Editing a minibinder against PTS transporter subunit EIIA

The target was PTS transporter subunit EIIA, with this sequence: MKTEELREYFQESLCIFNLQARDKKSALEEMVDRISRECRLKDRDIILEMLLNRESLGSTAIGKGVAFPHGRTLAIQELTVLFARSADGVNFDSLDKKPTHLFFLIIAPPQDKENLYLQVLGCVVELIKNASKRRKLMEVTSFPELQAIFDS

The starting minibinder had this sequence: MSEEEEKRELERELEEISRILSRIYRRYYEAAKTDPEKREFLANITDILAAVIFAKFAIDSDLEIAKEMLERIKRSFRRLLRRLRRLER

Co-folded model of the target and the binder:
């Protein structure tokens, strides 16, 4: 999967360019609340609990100011991706003990025939390995700007 | 061992784990469609494969974090292999 193909998985309504939360639980709540509202999900608490349980096994904030909250649940019907940016930073229990500014939340149903979940995850990780693109993401404030980074 | 040699060794260990898990995933894919226990087993494989992706990223950003992640991956991998033995009885 090429990075320009990522644009097919991100929707404007599932992008938060100014995440308000300051800690892990409130950040996950803010992101899950956006997904639940926009995707009309009834099981918001099940999704939130799944993400918190996954985080308890080891932080998905692995350095460079980025986190990848992720998991699988029957509460979701199809692969769902959310982008979030925090200008001020979130205490997300990062392994490097620094604030987290970029979030790629990736959730999918348990059955994933094509490993699309892992393909998207791997592609996002490849995108943020690029220091130039990572710096641009740190300053992105609109969906067209985000899409332009995928295409570059 | 130099830092570059350590990075290459971590990459080789992660790639080996990834290759083994991918093979096991393909082996059980069809059975998991009708077997909840095998379905959960494949989900565990996917979680470890995601961790491998993150550890490969960490190698370039913080080698000590990557080493810690590899140790966690190895523990999960060993636990999964013990479960595999029970599934195959």
């Amino acid at each position: 999967m090429k990075t320009e193909e990522l644009r097919e998985y991100f929707q404007e309504s599932l992008c938060i360019f100014n995440l308000q939360a300051r800690d892990k639980k409130s950040a996950l709540e803010e992101m899950v609340d956006r997904i639940s509202r926009e995707c009309r999900l009834k099981d918001r608490d099940i999704i939130l609990e799944m993400l918190l349980n996954r985080e308890s096994l080891g932080s998905t904030a692995i350095g460079k100011g980025v986190a990848f909250p992720h998991g699988r649940t029957l509460a979701i019907q199809e692969l769902t991706v959310l982008f979030a940016r925090s200008a001020d930073g979130v205490n997300f229990d990062s392994l490097d003990k620094k604030p987290t500014h970029l979030f790629f939340l990736i959730i999918a149903p348990p059955q994933d025939k094509e490993n699309l979940y892992l393909q998207v995850l791997g592609c996002v990780v490849e995108l943020i390995k690029n220091a130039s693109k990572r710096r641009k993401l740190m300053e992105v404030t609109s969906f067209p700007e985000l899409q332009a980074i995928f295409d570059s | 061992m130099s830092e570059e040699e350590e990075k290459r060794e971590l990459e080789r260990e992660l790639e080996e784990i990834s290759r083994i898990l991918s093979r096991i995933y393909r082996r059980y894919y069809e059975a998991a469609k009708t077997d909840p226990e095998k379905r959960e087993f494949l989900a565990n494989i996917t979680d470890i494969l995601a961790a491998v992706i993150f550890a490969k990223f960490a190698i370039d950003s913080d080698l000590e974090i990557a080493k810690e992640m590899l140790e966690r991956i190895k523990r999960s991998f060993r636990r999964l292999l013990r479960r595999l033995r029970r599934l195959e009885r």

All structures and binding effects described here were computed predictions, not laboratory measurements.

The first design changed binder alanine 50 to methionine and serine 61 to threonine, both in helix 2. Predicted binding after these edits was about the same. Ala50 had only grazed target His70, Leu118 and Leu121, whereas Met50 packed against all three and Tyr117. Thr61, like the serine, made only glancing contacts around target Ile62 and Lys64. The extra packing brought no net gain, and the starting design was retained.

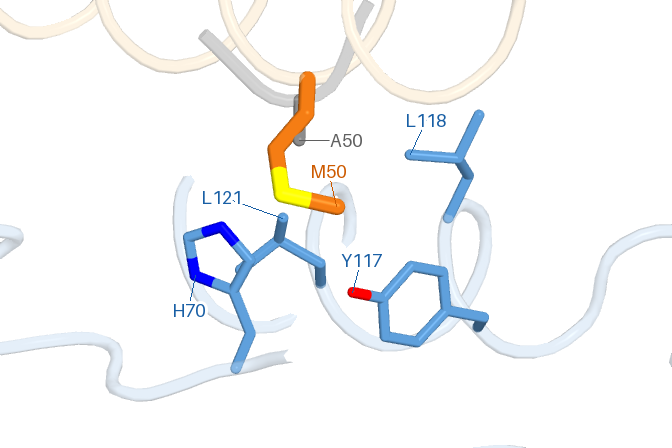
Binder alanine 50 to methionine, with the old side chain gray, the new one orange, and target His70, Tyr117, Leu118 and Leu121 blue. These views use one predicted model apiece and draw its polar contacts as dashes; the description keeps to bonds found in a majority of the models.

Next came tyrosine 25 to arginine in helix 1 and threonine 46 to aspartate in helix 2. Modelled binding strength was higher than for the starting design. Thr46 had rested against target Tyr117 and Leu118; Asp46 kept the leucine contact and formed a salt bridge with target Arg72. Arg25 lay against target Asn115, as the tyrosine had, but brought a positive charge near that same arginine. The salt bridge seemed the likelier benefit, although neither edit was tested alone. Both were carried forward.

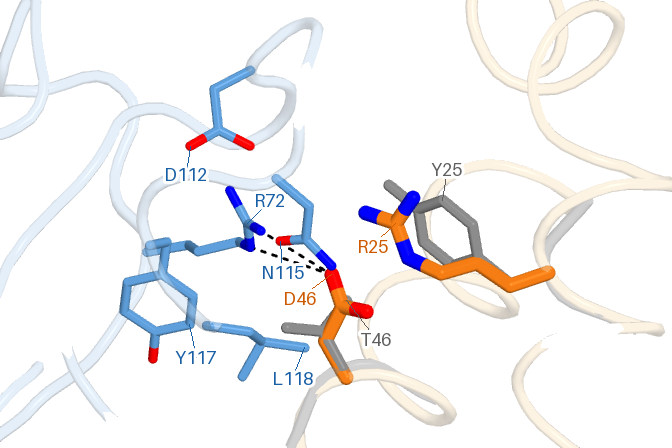
Binder threonine 46 to aspartate and tyrosine 25 to arginine, with target Arg72, Asn115, Tyr117 and Leu118.

The following design examined aspartate 46 to leucine with phenylalanine 57 to alanine, both in helix 2. The prediction was greatly reduced binding. Leu46 touched target Arg72 but could not pair with its charge. Phe57 had nestled among target Ile62, Lys64, Val125, Ile128 and Lys129, a patch that alanine's methyl group scarcely reached. Either loss could have been costly, and the edits were dropped.

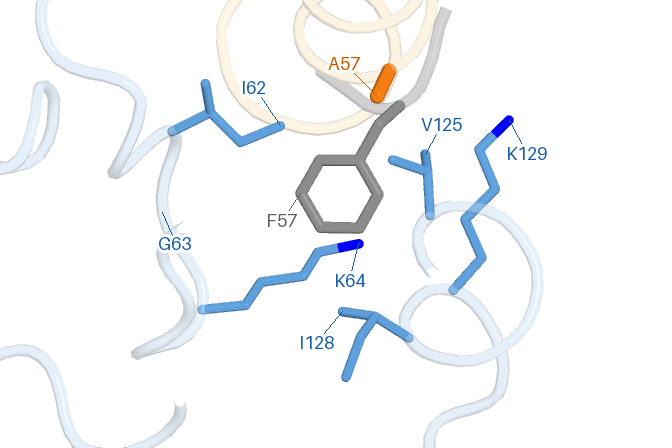
Binder phenylalanine 57 to alanine, with target Ile62, Lys64, Val125, Ile128 and Lys129.

When aspartate 46 to asparagine was paired with phenylalanine 54 to asparagine, the best design so far was predicted to remain much the better binder. The variant could not be placed reliably on the target, so its contacts were unknown. The edits removed both the charge facing target Arg72 and a helix 2 ring seated against target Thr60, Ile62, Phe68, His70, Leu121 and Val125. A small polar amide probably suited that largely hydrophobic surface poorly. Neither edit was kept.

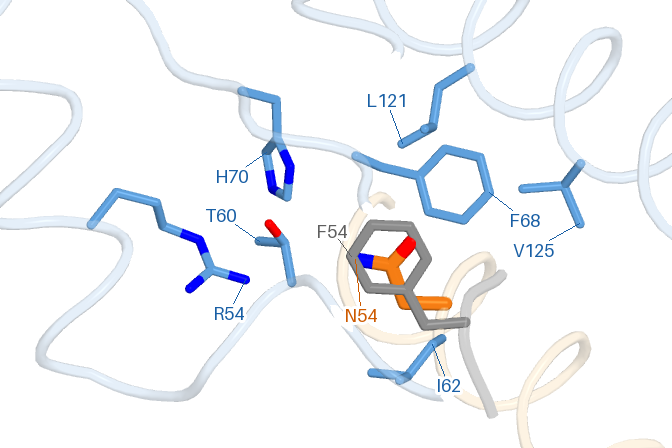
Binder phenylalanine 54 to asparagine, with target Ile62, Phe68, His70, Leu121 and Val125.

Changing alanine 51 to aspartate, in helix 2, was predicted to leave the binder better able to bind the target. Ala51 had made no consistent contact, whereas Asp51 formed a salt bridge with target Arg54. Binder Tyr29 also settled against target Gln111. This single edit apparently put an idle position to work by offering an opposite charge to a nearby arginine, and it was kept.

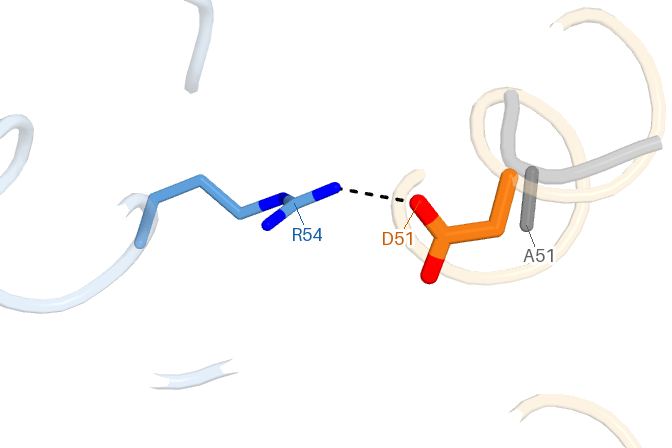
Binder alanine 51 to aspartate, with target Arg54.

Alanine 50 to serine was then combined with methionine 69 to arginine in helix 3. There was reason to expect stronger binding. Ser50 preserved alanine's packing against target His70 and added hydrogen bonds to that histidine and target Arg54. Arg69 still touched target Leu95 but, unlike methionine, also donated hydrogen bonds to the backbone of target Ser59 and Ala61. Binder Asp47 gained a salt bridge with target Arg54 and contact with target Leu57. This wider polar network plausibly explained the gain, and both edits were adopted.

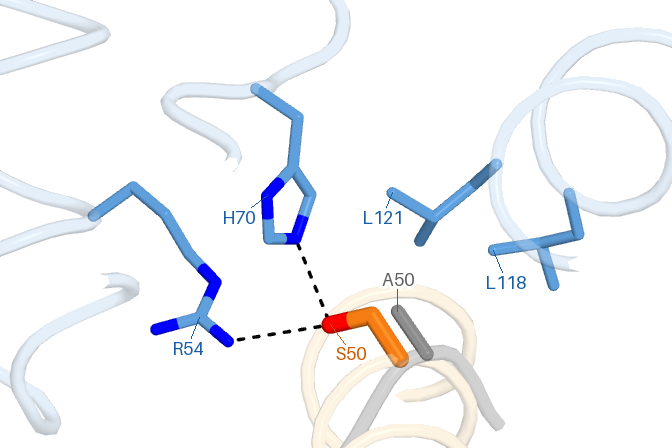
Binder alanine 50 to serine, with target Arg54, His70, Leu118 and Leu121.

After arginine 39 to asparagine, in helix 2, predicted binding was weaker. The long arginine had leaned on target Pro110, which the shorter asparagine hardly reached. New contacts appeared elsewhere, including a hydrogen bond from binder Arg25 to the backbone of target Asp112, but apparently did not make up for the lost reach. Arg39 stayed.

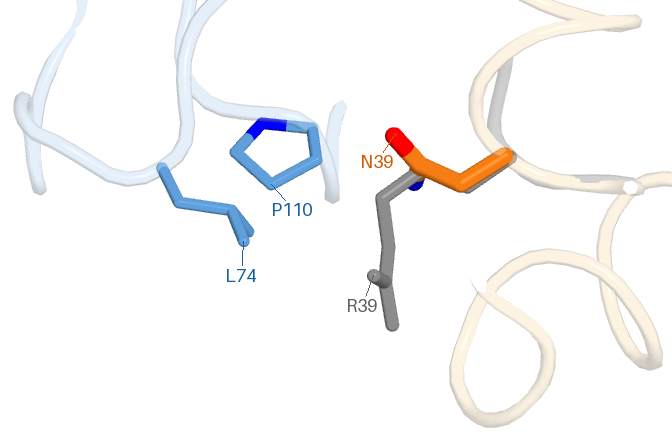
Binder arginine 39 to asparagine, with target Leu74 and Pro110.

Another design combined aspartate 46 to proline, phenylalanine 57 to leucine and, in helix 3, isoleucine 65 to leucine. Its computed binding strength was far lower than for the best design so far. The binder sat differently on the target: Pro46 lay by target Ile62, Gly63 and Lys64, away from the former salt bridge, while binder Leu57 moved to target His70, Tyr117 and Leu121. Position 65 lost contact with target Leu95 and Asp96. Proline tends to disrupt helices and may have contributed, but no single edit could be blamed. All were discarded.

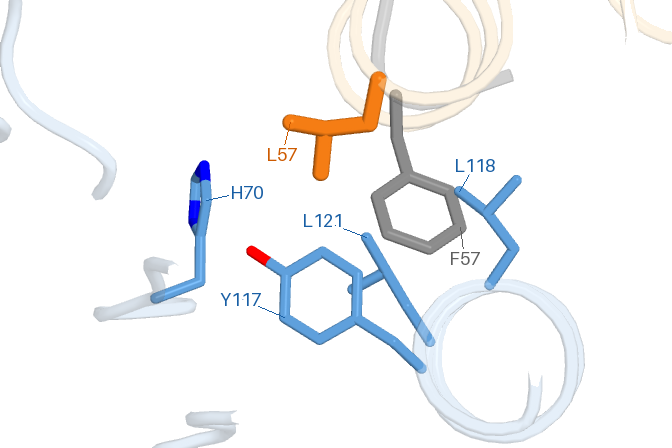
Binder phenylalanine 57 to leucine, with the old binder laid onto the new pose beside target His70, Tyr117, Leu118 and Leu121.

Aspartate 46 to alanine, phenylalanine 57 to tryptophan and the binder's own arginine 72 to valine, in helix 3, were examined together. The predicted effect was a large reduction in binding. Trp57 touched the same target residues as phenylalanine, and Val72 gave up only faint contacts with target Gly58 and Leu95. Ala46, however, lost the salt bridge to target Arg72, and binder Asp47 lost its bridge to target Arg54. These lost charge pairs offered the most visible explanation, and the edits were set aside.

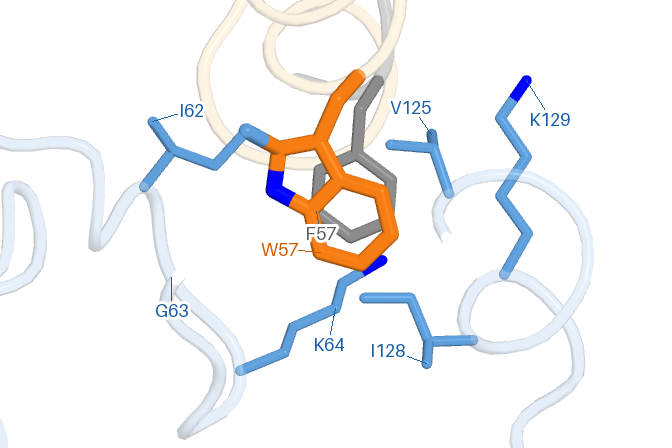
Binder phenylalanine 57 to tryptophan, with target Ile62, Lys64, Val125, Ile128 and Lys129.

With alanine 32 to phenylalanine in helix 1 and phenylalanine 54 to tryptophan, the best design so far was expected to remain the better binder by a wide margin. Phe32 lost alanine's light touch on target Gln111. Trp54 still met target Ile62, Phe68, His70 and Leu121, but no longer Thr60 or Val125, and binder Arg39 came away from target Pro110. The larger ring may have fitted less well and shifted the interface. Neither edit was retained.

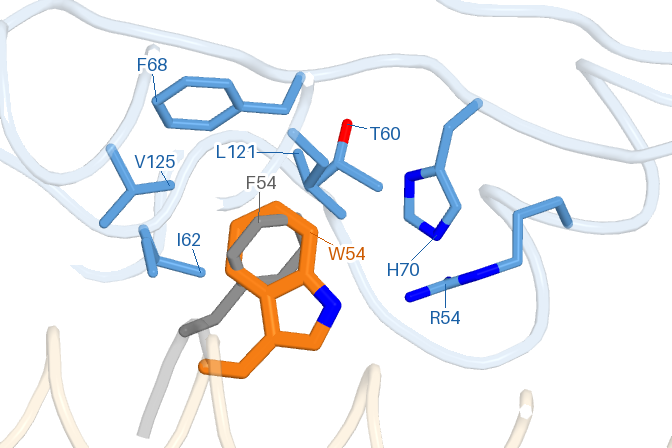
Binder phenylalanine 54 to tryptophan, with target Thr60, Ile62, Phe68, His70, Leu121 and Val125.

Aspartate 46 to serine, together with arginine 69 to methionine, was predicted to leave the binder far less able to bind. Ser46 replaced the salt bridge to target Arg72 with a hydrogen bond. Met69 packed against target Ile62 and Leu95, but its side chain could not donate arginine's hydrogen bonds to the target backbone. Binder Asp47 also lost its bridge to target Arg54. Hydrophobic contact seemed a poor exchange for these polar links, and the edits were dropped.

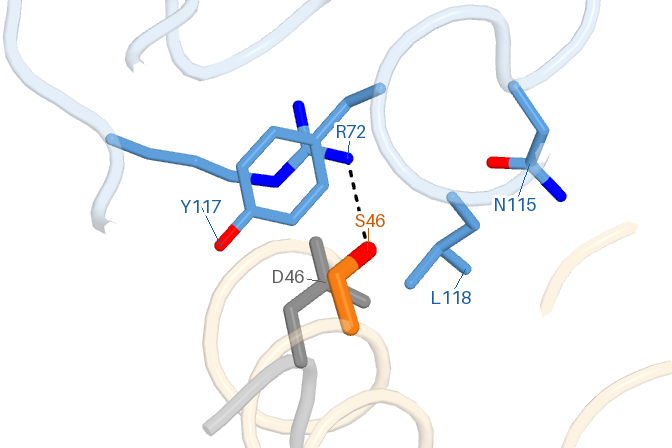
Binder aspartate 46 to serine, with target Arg72, Asn115, Tyr117 and Leu118.

For aspartate 60 to glutamate, in helix 2, there was reason to expect neither stronger nor weaker binding. Neither acid made lasting contact with the target, so the extra length had little to act on. Binder Asp47 lost contact with target Leu57 at no evident cost. Asp60 was retained.

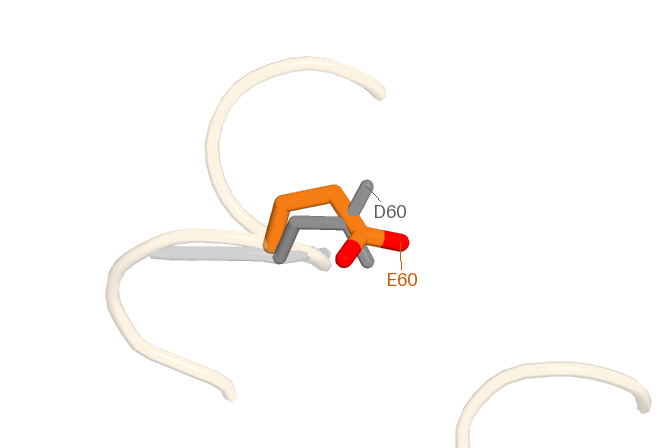
Binder aspartate 60 to glutamate, with no target residue near enough to be drawn.

After aspartate 46 to serine on its own, modelled binding was weaker. Serine again formed a hydrogen bond with target Arg72 in place of the salt bridge, and it lost the packing against target Leu118. A short, neutral hydroxyl apparently could not replace the carboxylate, so the edit was rejected. The drop was smaller than when arginine 69 to methionine accompanied it, suggesting that binder Arg69 made a contribution of its own.

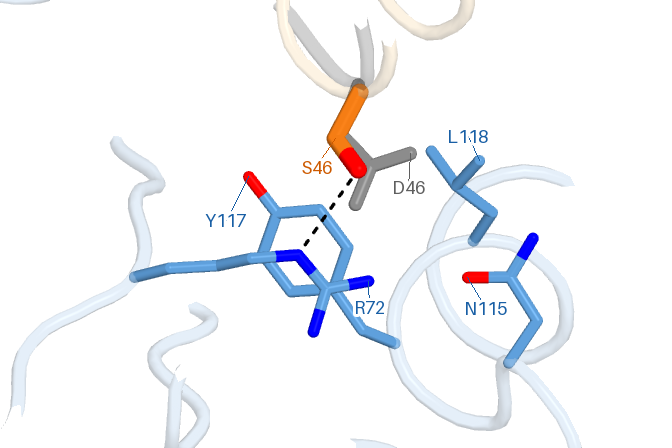
Binder aspartate 46 to serine, beside target Arg72, Asn115, Tyr117 and Leu118.

For serine 50 to methionine, predicted binding strength was lower than for the best design so far. Met50 spread across target His70, Tyr117, Leu118 and Leu121, but gave up serine's hydrogen bonds to target Arg54 and His70. The salt bridge from binder Asp47 disappeared too. As in the first design, more packing here brought no benefit, and this time it seemed to displace useful polar contacts. Ser50 stayed.

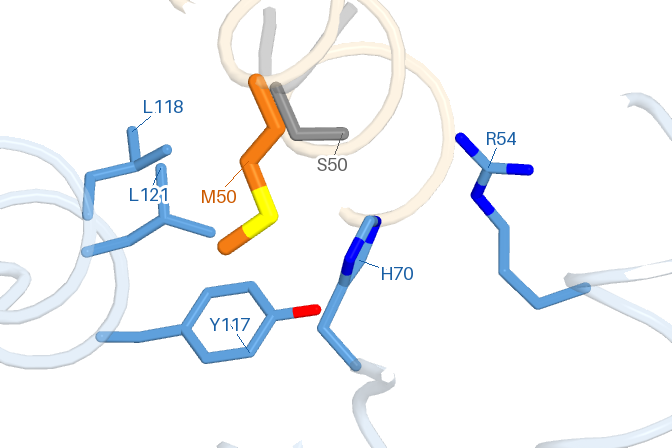
Binder serine 50 to methionine, with target Arg54, His70, Tyr117, Leu118 and Leu121.

The next design looked at glutamate 3 to aspartate in helix 1, along with aspartate 60 to glutamate. The prediction was essentially no change in binding. Both edits preserved charge, and neither position engaged the target consistently before or after. They were not carried forward.

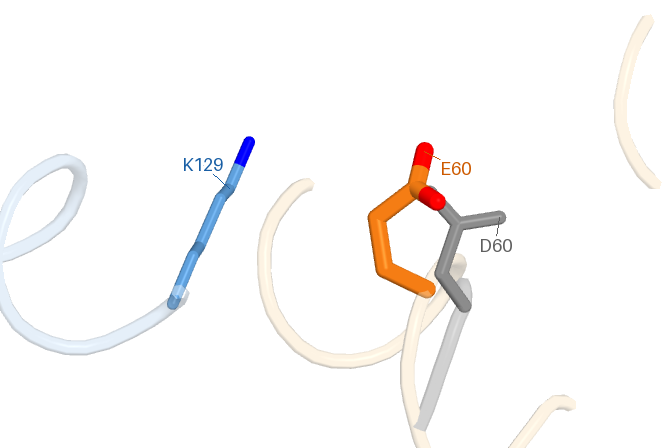
Binder aspartate 60 to glutamate, with target Lys129.

With lysine 33 to leucine in helix 1, plus leucine 42 to arginine and aspartate 46 to glutamate in helix 2, the best design so far was predicted to be outperformed. Leu33 kept lysine's contact with target Gln111 and added Pro110, a natural partner for a nonpolar side chain. The longer Glu46 preserved the salt bridge and Leu118 contact while also packing against target Arg72 and Tyr117. Arg42 replaced a faint contact with target Gln111 with a like charge near target Arg72, which offered no obvious benefit. The credit could not be divided, and all three edits were kept.

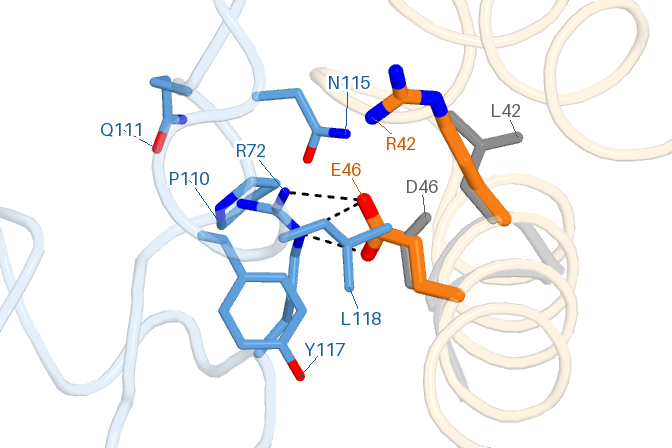
Binder aspartate 46 to glutamate and leucine 42 to arginine, with target Arg72, Pro110, Gln111, Tyr117 and Leu118.

Arginine 42 to leucine, with leucine 49 to isoleucine in the same helix, was expected to leave the binder less able to bind. Leu42 removed the like charge near target Arg72 but made no stable contact, and Ile49 touched target Leu118 just as leucine had. Binder Arg39 and Asp47 lost some packing, while Arg25 gained hydrogen bonds. The contacts did not clearly explain the decline, and neither edit was kept.

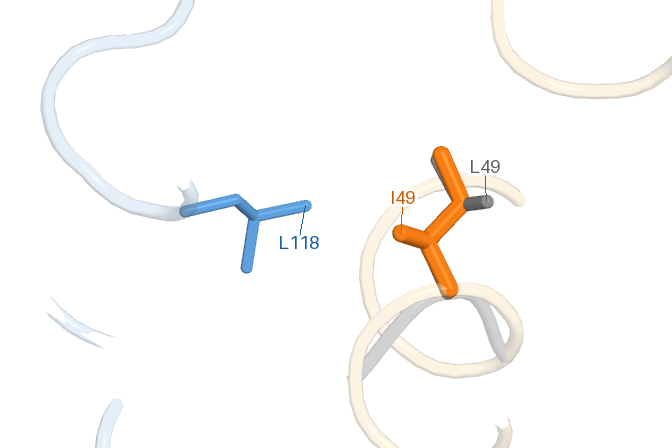
Binder leucine 49 to isoleucine, with target Leu118.

The best design overall carried tyrosine 25 to arginine, lysine 33 to leucine, leucine 42 to arginine, threonine 46 to glutamate, alanine 50 to serine, alanine 51 to aspartate and methionine 69 to arginine. It was predicted to bind far better than the starting design, and its interface was modelled with confidence.

Its sequence was: MSEEEEKRELERELEEISRILSRIRRRYYEAALTDPEKREFRANIEDILSDVIFAKFAIDSDLEIAKERLERIKRSFRRLLRRLRRLER

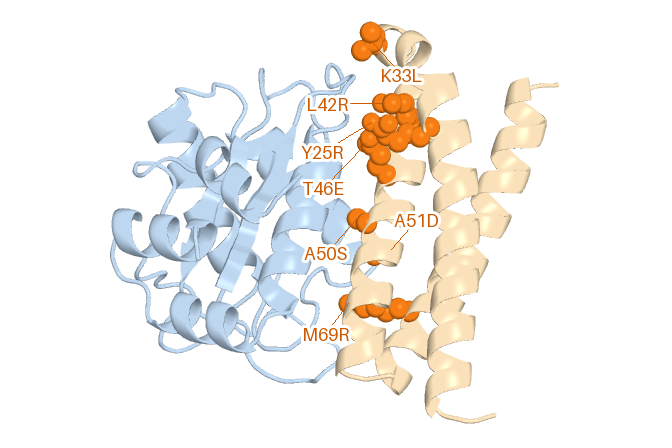
The whole final complex, with the target pale blue, the binder pale orange and side chains that differ from the start as orange spheres.

Against this target, the predictions favored a hydrophobic face on binder helix 2 with well-matched polar groups beside it. Binder Phe54 covered the surface around target Phe68 and Leu121, and Phe57 covered the patch around target Val125 and Ile128, supported by binder Leu49 and Ile53. Every design that replaced either phenylalanine fared far worse, even with tryptophan, although each also carried other edits.

Among the polar positions, the predictions favored an acid at binder position 46 facing target Arg72, aspartates at 47 and 51 facing target Arg54, and a small hydrogen-bonding serine at 50 by target His70. Long arginines suited binder position 69, which reached the backbone of a target loop, and position 39, which reached target Pro110. Binder Arg25, Leu33 and Arg42 arrived in favorable combinations, so their separate value remained uncertain.

The predictions argued against removing the charge at binder position 46, shortening Arg39, or trading the hydrogen bonds of Ser50 and Arg69 for hydrophobic packing. Conservative edits at positions that did not engage the target brought no predicted gain.